Single edits to a nanobody against an OmpA family protein

The surface that the nanobody covered consisted mainly of a helical face and a neighbouring strand, where hydrophobic side chains lay among charged ones. The target was an OmpA family protein from Trabulsiella odontotermitis, possibly a single domain of it, and the binder was a 123-residue VHH. All structures were computer models, and every effect on binding was a prediction drawn from them, not a measurement.

Target sequence: NVSEIQLIGFTDAIGSRDANLRLSEARADTVRSLLIAQGIKPEMINNTMGQGVAQTAEGCGTRASQQDAGCNANSRRVDILVRGN

Starting nanobody: QVQLQESGGGLVQAGGSLRLSCAASGQTFKLELMGWFRQAPGKEREFVALIALISGRTYYADSVQGRFTISRDNAETTVYLQMNSLKPEDTAVYYCAAEKPTVGGTFHFTDYWGQGTQVTVSS

Predicted complex (target, then binder):
């Protein structure tokens, strides 16, 4: 049984810190909207937030030409944390 | 897969306005976010504005909040960036971007990029 859902957005290392916080928020909000459209009740999603550059992007290249490096590609994501009863 | 075509860039005086357009074509049905990034010479490419295609919610970098407005055409996968009160600091190549989530236990995002359009703001 799922009782709580937390959505945490992340970015790769490319771009400024403040811009990446906003991008990570947009990604998390988008996943929230997708889950609600699929029938998840909004009250089950107890946190939706962006955390900016993911830890998986630490030490990765910051140039646009490096966006396909695995550490950058893996960092463009939203983690879904679920807790059951 | 997805192609993005930007238009509307150019030279404008400080305080002026420009409107950028980006049309998406190809396999666009699963795109979830579209918007704009920019890169000034010698700087990292940075987020400017995004619109969520399901909800219509908009997101802006702090540096453009209140001056830029992103919108979309409901019938086409086309987004617009209305840029008002332009400053020399807004000079950059502006790239259209679109993102498609890939599901597999978490949501990963695949980015598509246009070729860029130059915006130059003179003082």
């Amino acid at each position: 049984n799922v009782s709580e859902i937390q959505l945490i957005g992340f970015t790769d290392a490319i771009g400024s810190r403040d811009a990446n916080l906003r991008l990570s928020e947009a990604r998390a909000d988008t996943v929230r909207s997708l889950l609600i459209a699929q029938g998840i009740k909004p009250e089950m999603i107890n946190n939706t937030m962006g955390q900016g550059v993911a830890q998986t992007a630490e030490g990765c290249g910051t140039r646009a030409s490096q966006q396909d490096a695995g550490c950058n590609a893996n960092s463009r994501r939203v983690d879904i944390l679920v807790r059951g009863n | 897969q997805v192609q993005l075509q930007e238009s509307g860039g150019g030279l404008v005086q400080a305080g002026g306005s420009l409107r950028l357009s980006c049309a998406a074509s190809g396999q666009t049905f699963k795109l979830e976010l579209m918007g704009w990034f920019r890169q000034a010479p010698g700087k990292e490419r940075e987020f400017v504005a995004l619109i969520a295609l399901i909800s219509g919610r908009t997101y802006y970098a702090d540096s453009v909040q209140g001056r830029f407005t992103i919108s979309r055409d409901n019938a086409e996968t086309t987004v617009y960036l209305q840029m008002n009160s332009l400053k020399p600091e807004d000079t950059a190549v502006y790239y259209c971007a679109a993102e498609k989530p890939t599901v597999g236990g978490t949501f990963h995002f695949t980015d598509y990029w246009g070729q860029g359009t130059q915006v130059t703001v003179s003082s």

Residues were numbered sequentially along each chain, not by an antibody numbering scheme. Each step made one edit to the parent sequence, meaning the best design up to that point, and was compared with it.

The first step was T106S in CDR3, where the binder's threonine only grazed target Val78 and Asp79. The calculation was indifferent to it, and the parent sequence was retained. Serine formed a hydrogen bond to target Asp79, while binder Arg45 and Tyr59 lost their packing against target Ala64 and Asp29, respectively. An exposed hydrogen bond competes with water, so the new one may have been worth little.

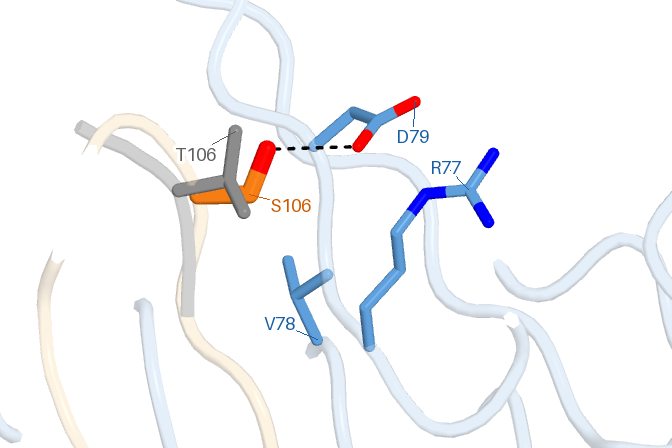
T106S beside target Arg77, Val78 and Asp79, with the old side chain in gray, the new one in orange and target residues in blue. Throughout, dashed lines are the polar contacts of just the one model drawn; the text goes by what most predictions agree on, which may be fewer bonds.

A52K replaced a CDR2 alanine that made only marginal contact with target Thr30. This edit was disfavored by the calculation and was dropped. No reliable pose emerged, so there were no new contacts to interpret. A long, charged lysine may have been hard to accommodate so close to the helix.

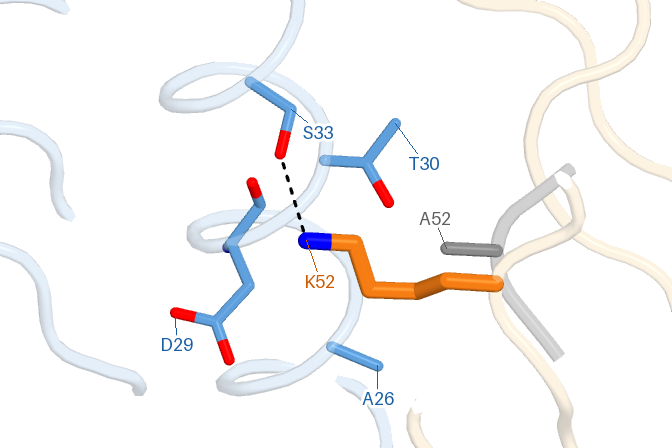
A52K with target Ala26, Asp29, Thr30 and Ser33.

Also in CDR2, I54W exchanged an isoleucine that rested against target Leu34. The calculation disfavored the tryptophan, and the parent sequence stood. The variant could not be placed on the target with confidence. Both side chains are hydrophobic, so the size or shape of the indole ring was a plausible cause.

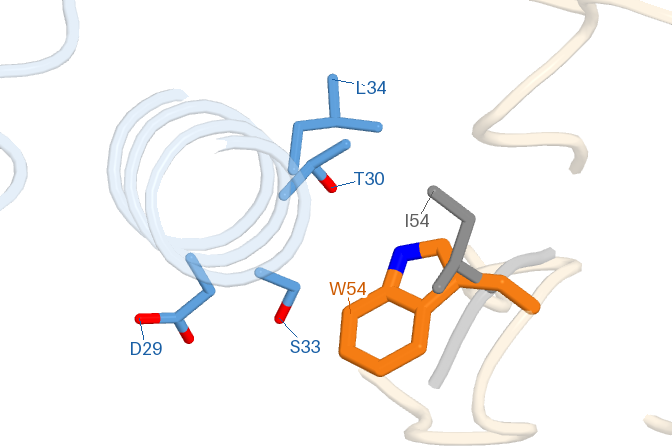
I54W with target Asp29, Thr30, Ser33 and Leu34.

The next step, L33F, altered a CDR1 leucine that lay against target Arg27 and Thr30. It was disfavored and was not kept. The binding pose was again uncertain, leaving only the inference that a rigid aromatic ring fitted poorly where leucine had met the helix.

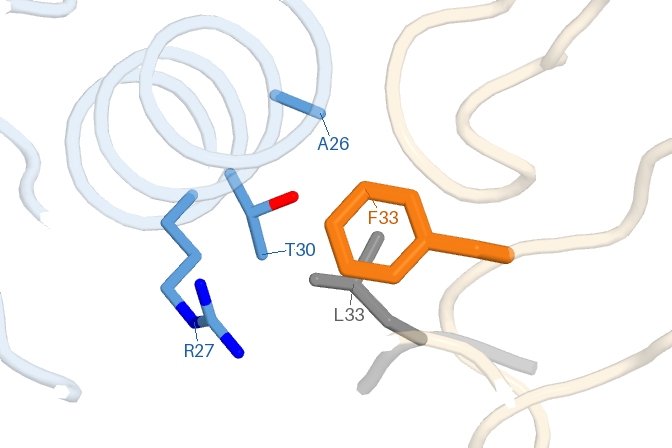
L33F with target Ala26, Arg27 and Thr30.

E32F changed the adjacent CDR1 glutamate, which packed against target Thr30 and Leu34. The calculation rated it about level with the parent sequence, which stayed in place. Phenylalanine touched the same target residues. Binder Leu50 gained packing with target Leu23 and binder Ser55 a hydrogen bond to target Asp29, but binder Tyr59 lost its packing on that aspartate and binder Asp111 its salt bridge to target Arg27. These gains and losses may have cancelled.

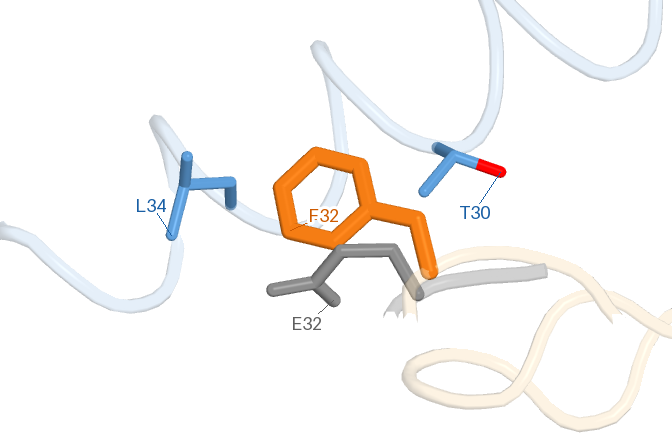
E32F with target Thr30 and Leu34.

L33I returned to the CDR1 leucine that contacted target Arg27 and Thr30. This edit was favored by the calculation, and the variant became the parent sequence. Isoleucine kept those contacts and also reached target Ala26. Binder Leu50 now met target Leu23, binder Ser55 hydrogen-bonded to target Asp29, and binder Tyr59 packed on target Arg22. In exchange, binder Glu32 left target Leu34, and binder Arg45 left target Ala64 and Gln67. Isoleucine has the same volume as leucine but branches closer to the backbone, a shape that probably seated the nanobody more snugly along the helix.

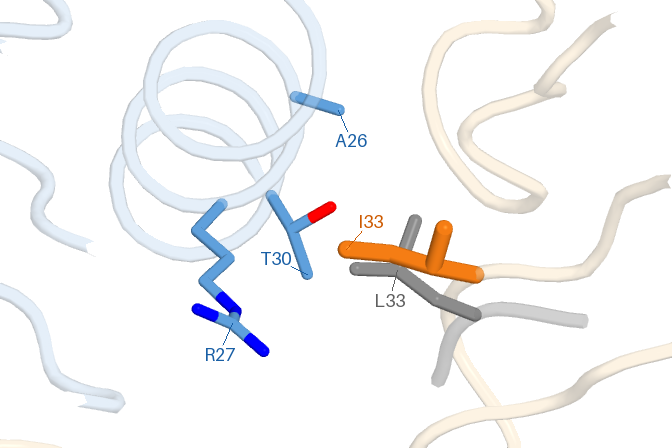
L33I with target Ala26, Arg27 and Thr30.

In CDR3, F109L replaced a phenylalanine that packed against target Arg27, Val31, Arg77 and Val78 and formed a backbone-to-backbone hydrogen bond with target Arg76. The calculation disfavored it, so phenylalanine stayed. The leucine lay against target Leu23 instead. Binder Phe107 lost its backbone bond to target Val78, and binder His108 lost target Asn74 and Arg77. The ring had apparently helped to hold this stretch of CDR3 against the strand.

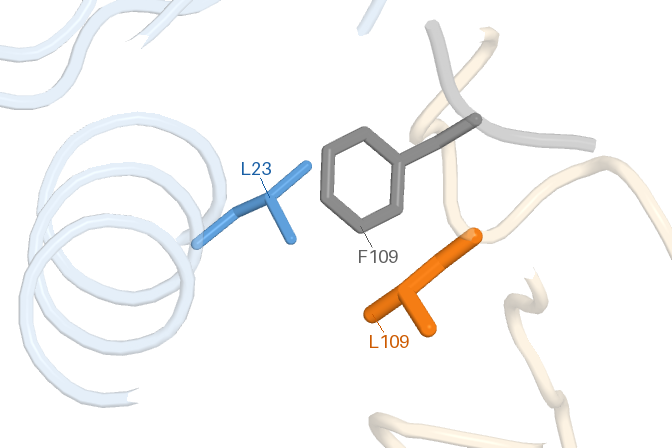
F109L with target Leu23, shown with the old binder superimposed on the new pose.

D111P edited a CDR3 aspartate that, in the parent sequence, formed a salt bridge with target Arg27. Proline was favored by the calculation and was carried forward alongside Ile33. It packed against target Arg76, and binder Phe109 gained contact with target Thr30, although binder Thr106 lost target Arg77. Proline restricts the backbone and may have held the loop in a shape that suited the site. The salt bridge was perhaps expendable because binder Glu99 also paired with target Arg27.

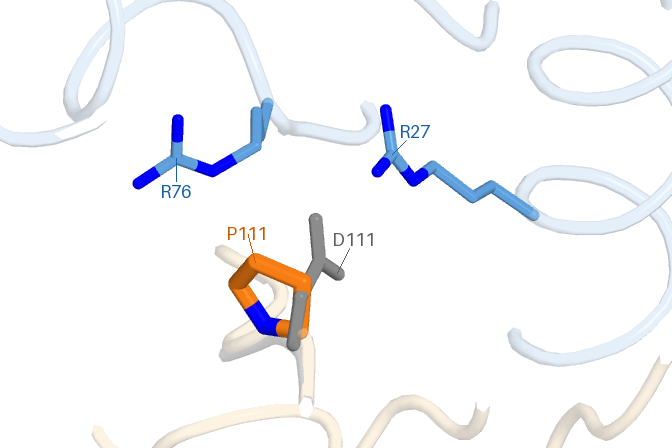
D111P with target Arg27 and Arg76.

The following step was Y59H, at a CDR2 tyrosine that spanned target Arg22, Glu25 and Ala26. It was strongly disfavored by the calculation and was discarded. Histidine retained only the contact with target Arg22. Its smaller, more polar ring probably could not cover the stretch of helix that tyrosine had.

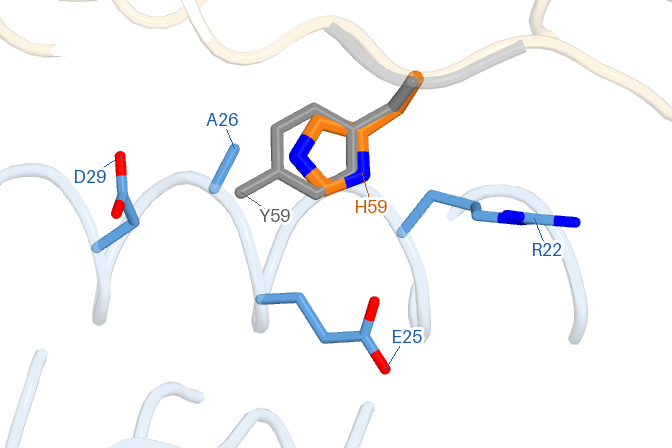
Y59H with target Arg22, Glu25, Ala26 and Asp29.

F107Y added a hydroxyl to a CDR3 phenylalanine that packed against target Val31, Leu34 and Ile80 and bonded through its backbone to that of target Val78. The calculation showed no clear preference, and the parent sequence was unchanged. Tyrosine reproduced all of these contacts. The ring seemed to be what this hydrophobic patch used, with the hydroxyl tolerated but adding nothing evident.

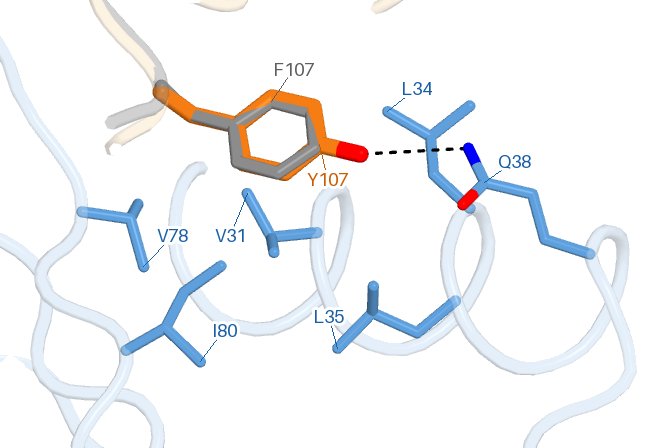
F107Y with target Val31, Leu34, Leu35, Gln38, Val78 and Ile80.

F109L was then applied to the parent sequence containing Ile33 and Pro111. Here the binder's phenylalanine touched target Arg27, Thr30, Val31 and Val78, and its backbone was hydrogen-bonded to target Arg76. The calculation strongly disfavored the edit, and it was not adopted. Leucine kept the contact with target Arg27 and the backbone-to-backbone bond but lost the other packing. Binder Tyr59 also lost target Arg22, and binder Phe107 lost target Leu34. Hydrophobicity alone appeared insufficient, since leucine lacked the breadth to bridge helix and strand.

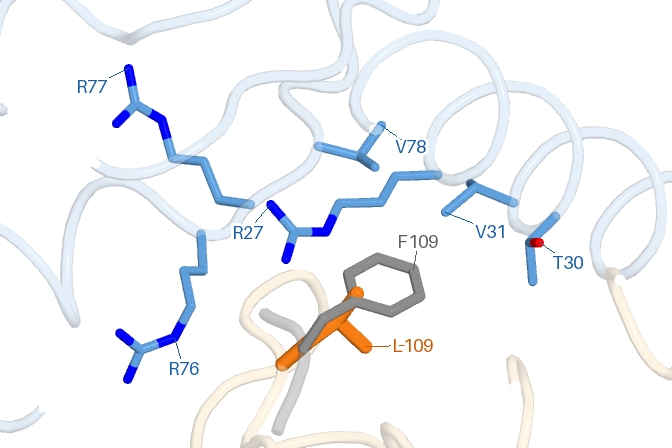
F109L with target Arg27, Thr30, Val31, Arg76, Arg77 and Val78.

P111I replaced the CDR3 proline that sat against target Arg76. Isoleucine was disfavored by the calculation, and proline remained. The new side chain still packed on target Arg76, but binder Phe109 no longer reached target Thr30. That contact had appeared with proline and was absent with both aspartate and isoleucine, which suggested that proline acted through loop shape more than through its own packing.

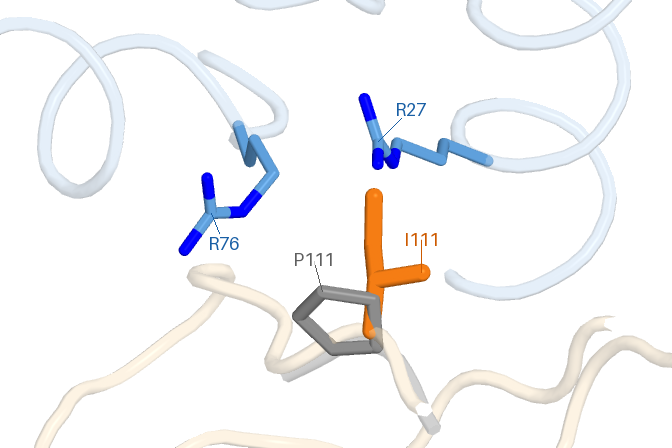
P111I with target Arg27 and Arg76.

I33G removed the CDR1 side chain that lay on target Ala26, Arg27 and Thr30. The calculation disfavored this step, leaving the parent sequence as it was. Glycine made no persistent contact, and the interactions of binder Leu50, Ser55 and Tyr59 that had arrived with isoleucine disappeared. Binder Glu32, Phe37 and Glu44 picked up target Leu34, Leu23 and Thr62, respectively, without making up the loss. Together with the leucine and phenylalanine variants, this pointed to a space best filled by a medium-sized, β-branched side chain.

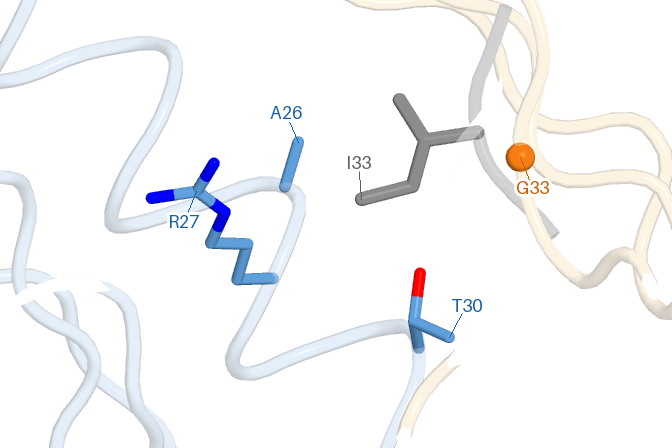
I33G with target Ala26, Arg27 and Thr30.

E99Y substituted the CDR3 glutamate that formed a salt bridge with target Arg27. It was heavily disfavored by the calculation and was set aside. Tyrosine packed against target Leu23 and Arg27, and binder Arg57 gained a salt bridge to target Asp29. However, binder Tyr59 lost target Arg22, and binder Phe109 lost target Thr30. With Asp111 already gone, the edit left target Arg27 without an acidic partner on the binder, which probably cost more than the new packing returned.

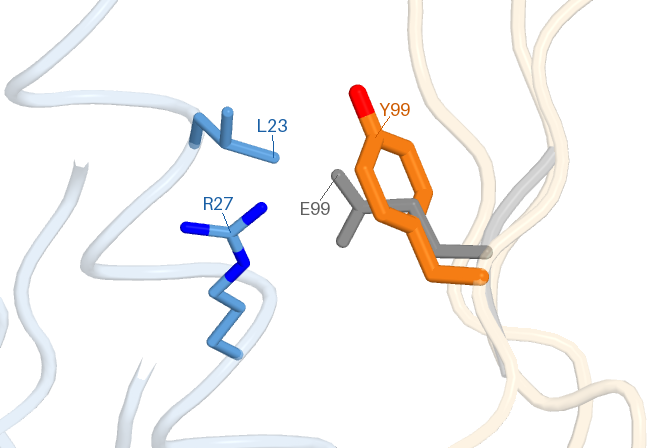
E99Y with target Leu23 and Arg27.

In CDR2, L50D changed a leucine that packed against target Leu23. The calculation strongly disfavored it, and leucine was kept. No dependable model of the complex was obtained. A likely reason was that aspartate placed a charge against a hydrophobic side chain, where it would lose water without gaining a partner.

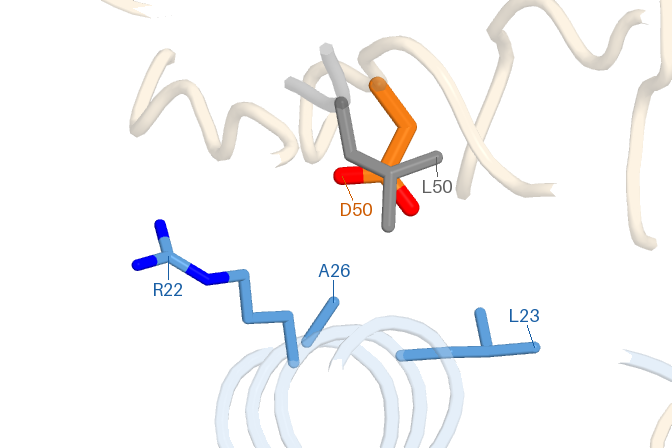
L50D with target Arg22, Leu23 and Ala26.

E32R reversed the charge of the CDR1 glutamate, which by now touched only target Thr30. The edit was favored by the calculation and joined the parent sequence. Arginine likewise packed on target Thr30, while binder Arg57 gained a salt bridge to target Asp29 and binder Ile33 lost its contact with Thr30. Arginine made no salt bridge of its own, so its contacts did not explain the gain. Because the uncharged phenylalanine had made no difference in an earlier parent sequence, a positive charge may have helped, perhaps through longer-range attraction to target Asp29.

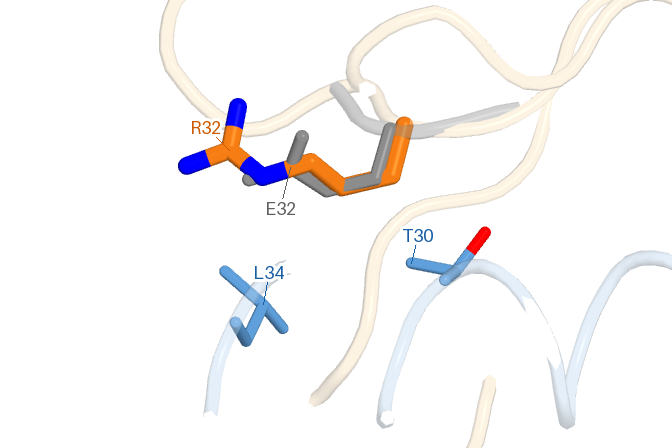
E32R with target Thr30 and Leu34.

F109S put a small polar residue in place of the CDR3 phenylalanine that packed against target Arg27, Thr30, Val31 and Val78 and hydrogen-bonded through its backbone to target Arg76. Serine was strongly disfavored by the calculation and was not retained. The backbone bonds to target Arg76 survived, but all of the side-chain packing vanished, and binder Tyr60 lost its backbone hydrogen bond to target Arg22. As with leucine, the result suggested that backbone bonding could not substitute for the ring.

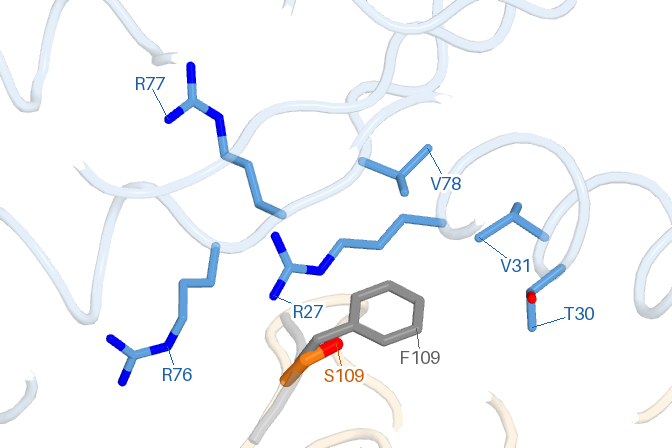
F109S with target Arg27, Thr30, Val31, Arg76, Arg77 and Val78.

The best design overall carried L33I, D111P and E32R. The calculation strongly favored it over the starting nanobody, and its interface was modelled with confidence.

Final nanobody: QVQLQESGGGLVQAGGSLRLSCAASGQTFKLRIMGWFRQAPGKEREFVALIALISGRTYYADSVQGRFTISRDNAETTVYLQMNSLKPEDTAVYYCAAEKPTVGGTFHFTPYWGQGTQVTVSS

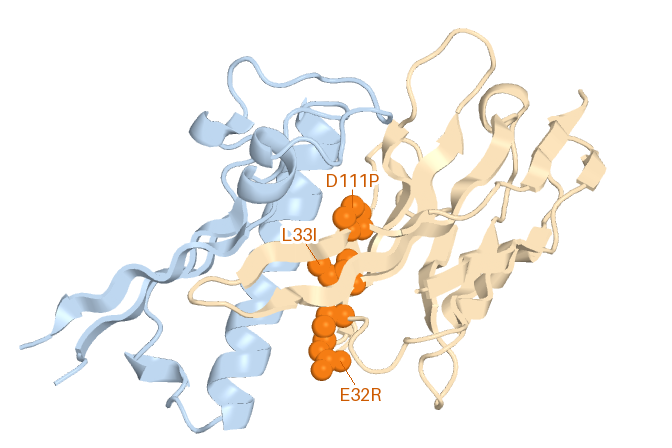
The whole final complex, with the target in pale blue, the binder in pale orange and the side chains that differ from the start as orange spheres.

Taken together, the predictions favored a binder that covered the helix closely and laid CDR3 along the neighbouring strand. In CDR3, they favored phenylalanine at binder position 109, reaching from target Arg27, Thr30 and Val31 to Val78, and either phenylalanine or tyrosine at binder position 107 over target Val31, Leu34 and Ile80. The backbones at these positions bonded to target Arg76 and Val78. Binder position 99 did best with an acid facing target Arg27, and position 111 with proline, whereas position 106 accepted threonine or serine.

Along the helix, the predictions favored isoleucine at binder position 33 against target Ala26 and Arg27, hydrophobic Leu50 against target Leu23, and the full ring of binder Tyr59 over target Glu25 and Ala26. Arginine was preferred at binder position 32, for less certain reasons. Binder Arg57 and Asp62 paired with target Asp29 and Arg22, respectively, although neither was tested by an edit. The changes that the predictions advised against were greater bulk at binder positions 33, 52 and 54, removal of the side chain at 33, a negative charge at 50, loss of the acid at 99, and smaller side chains at 59 or 109.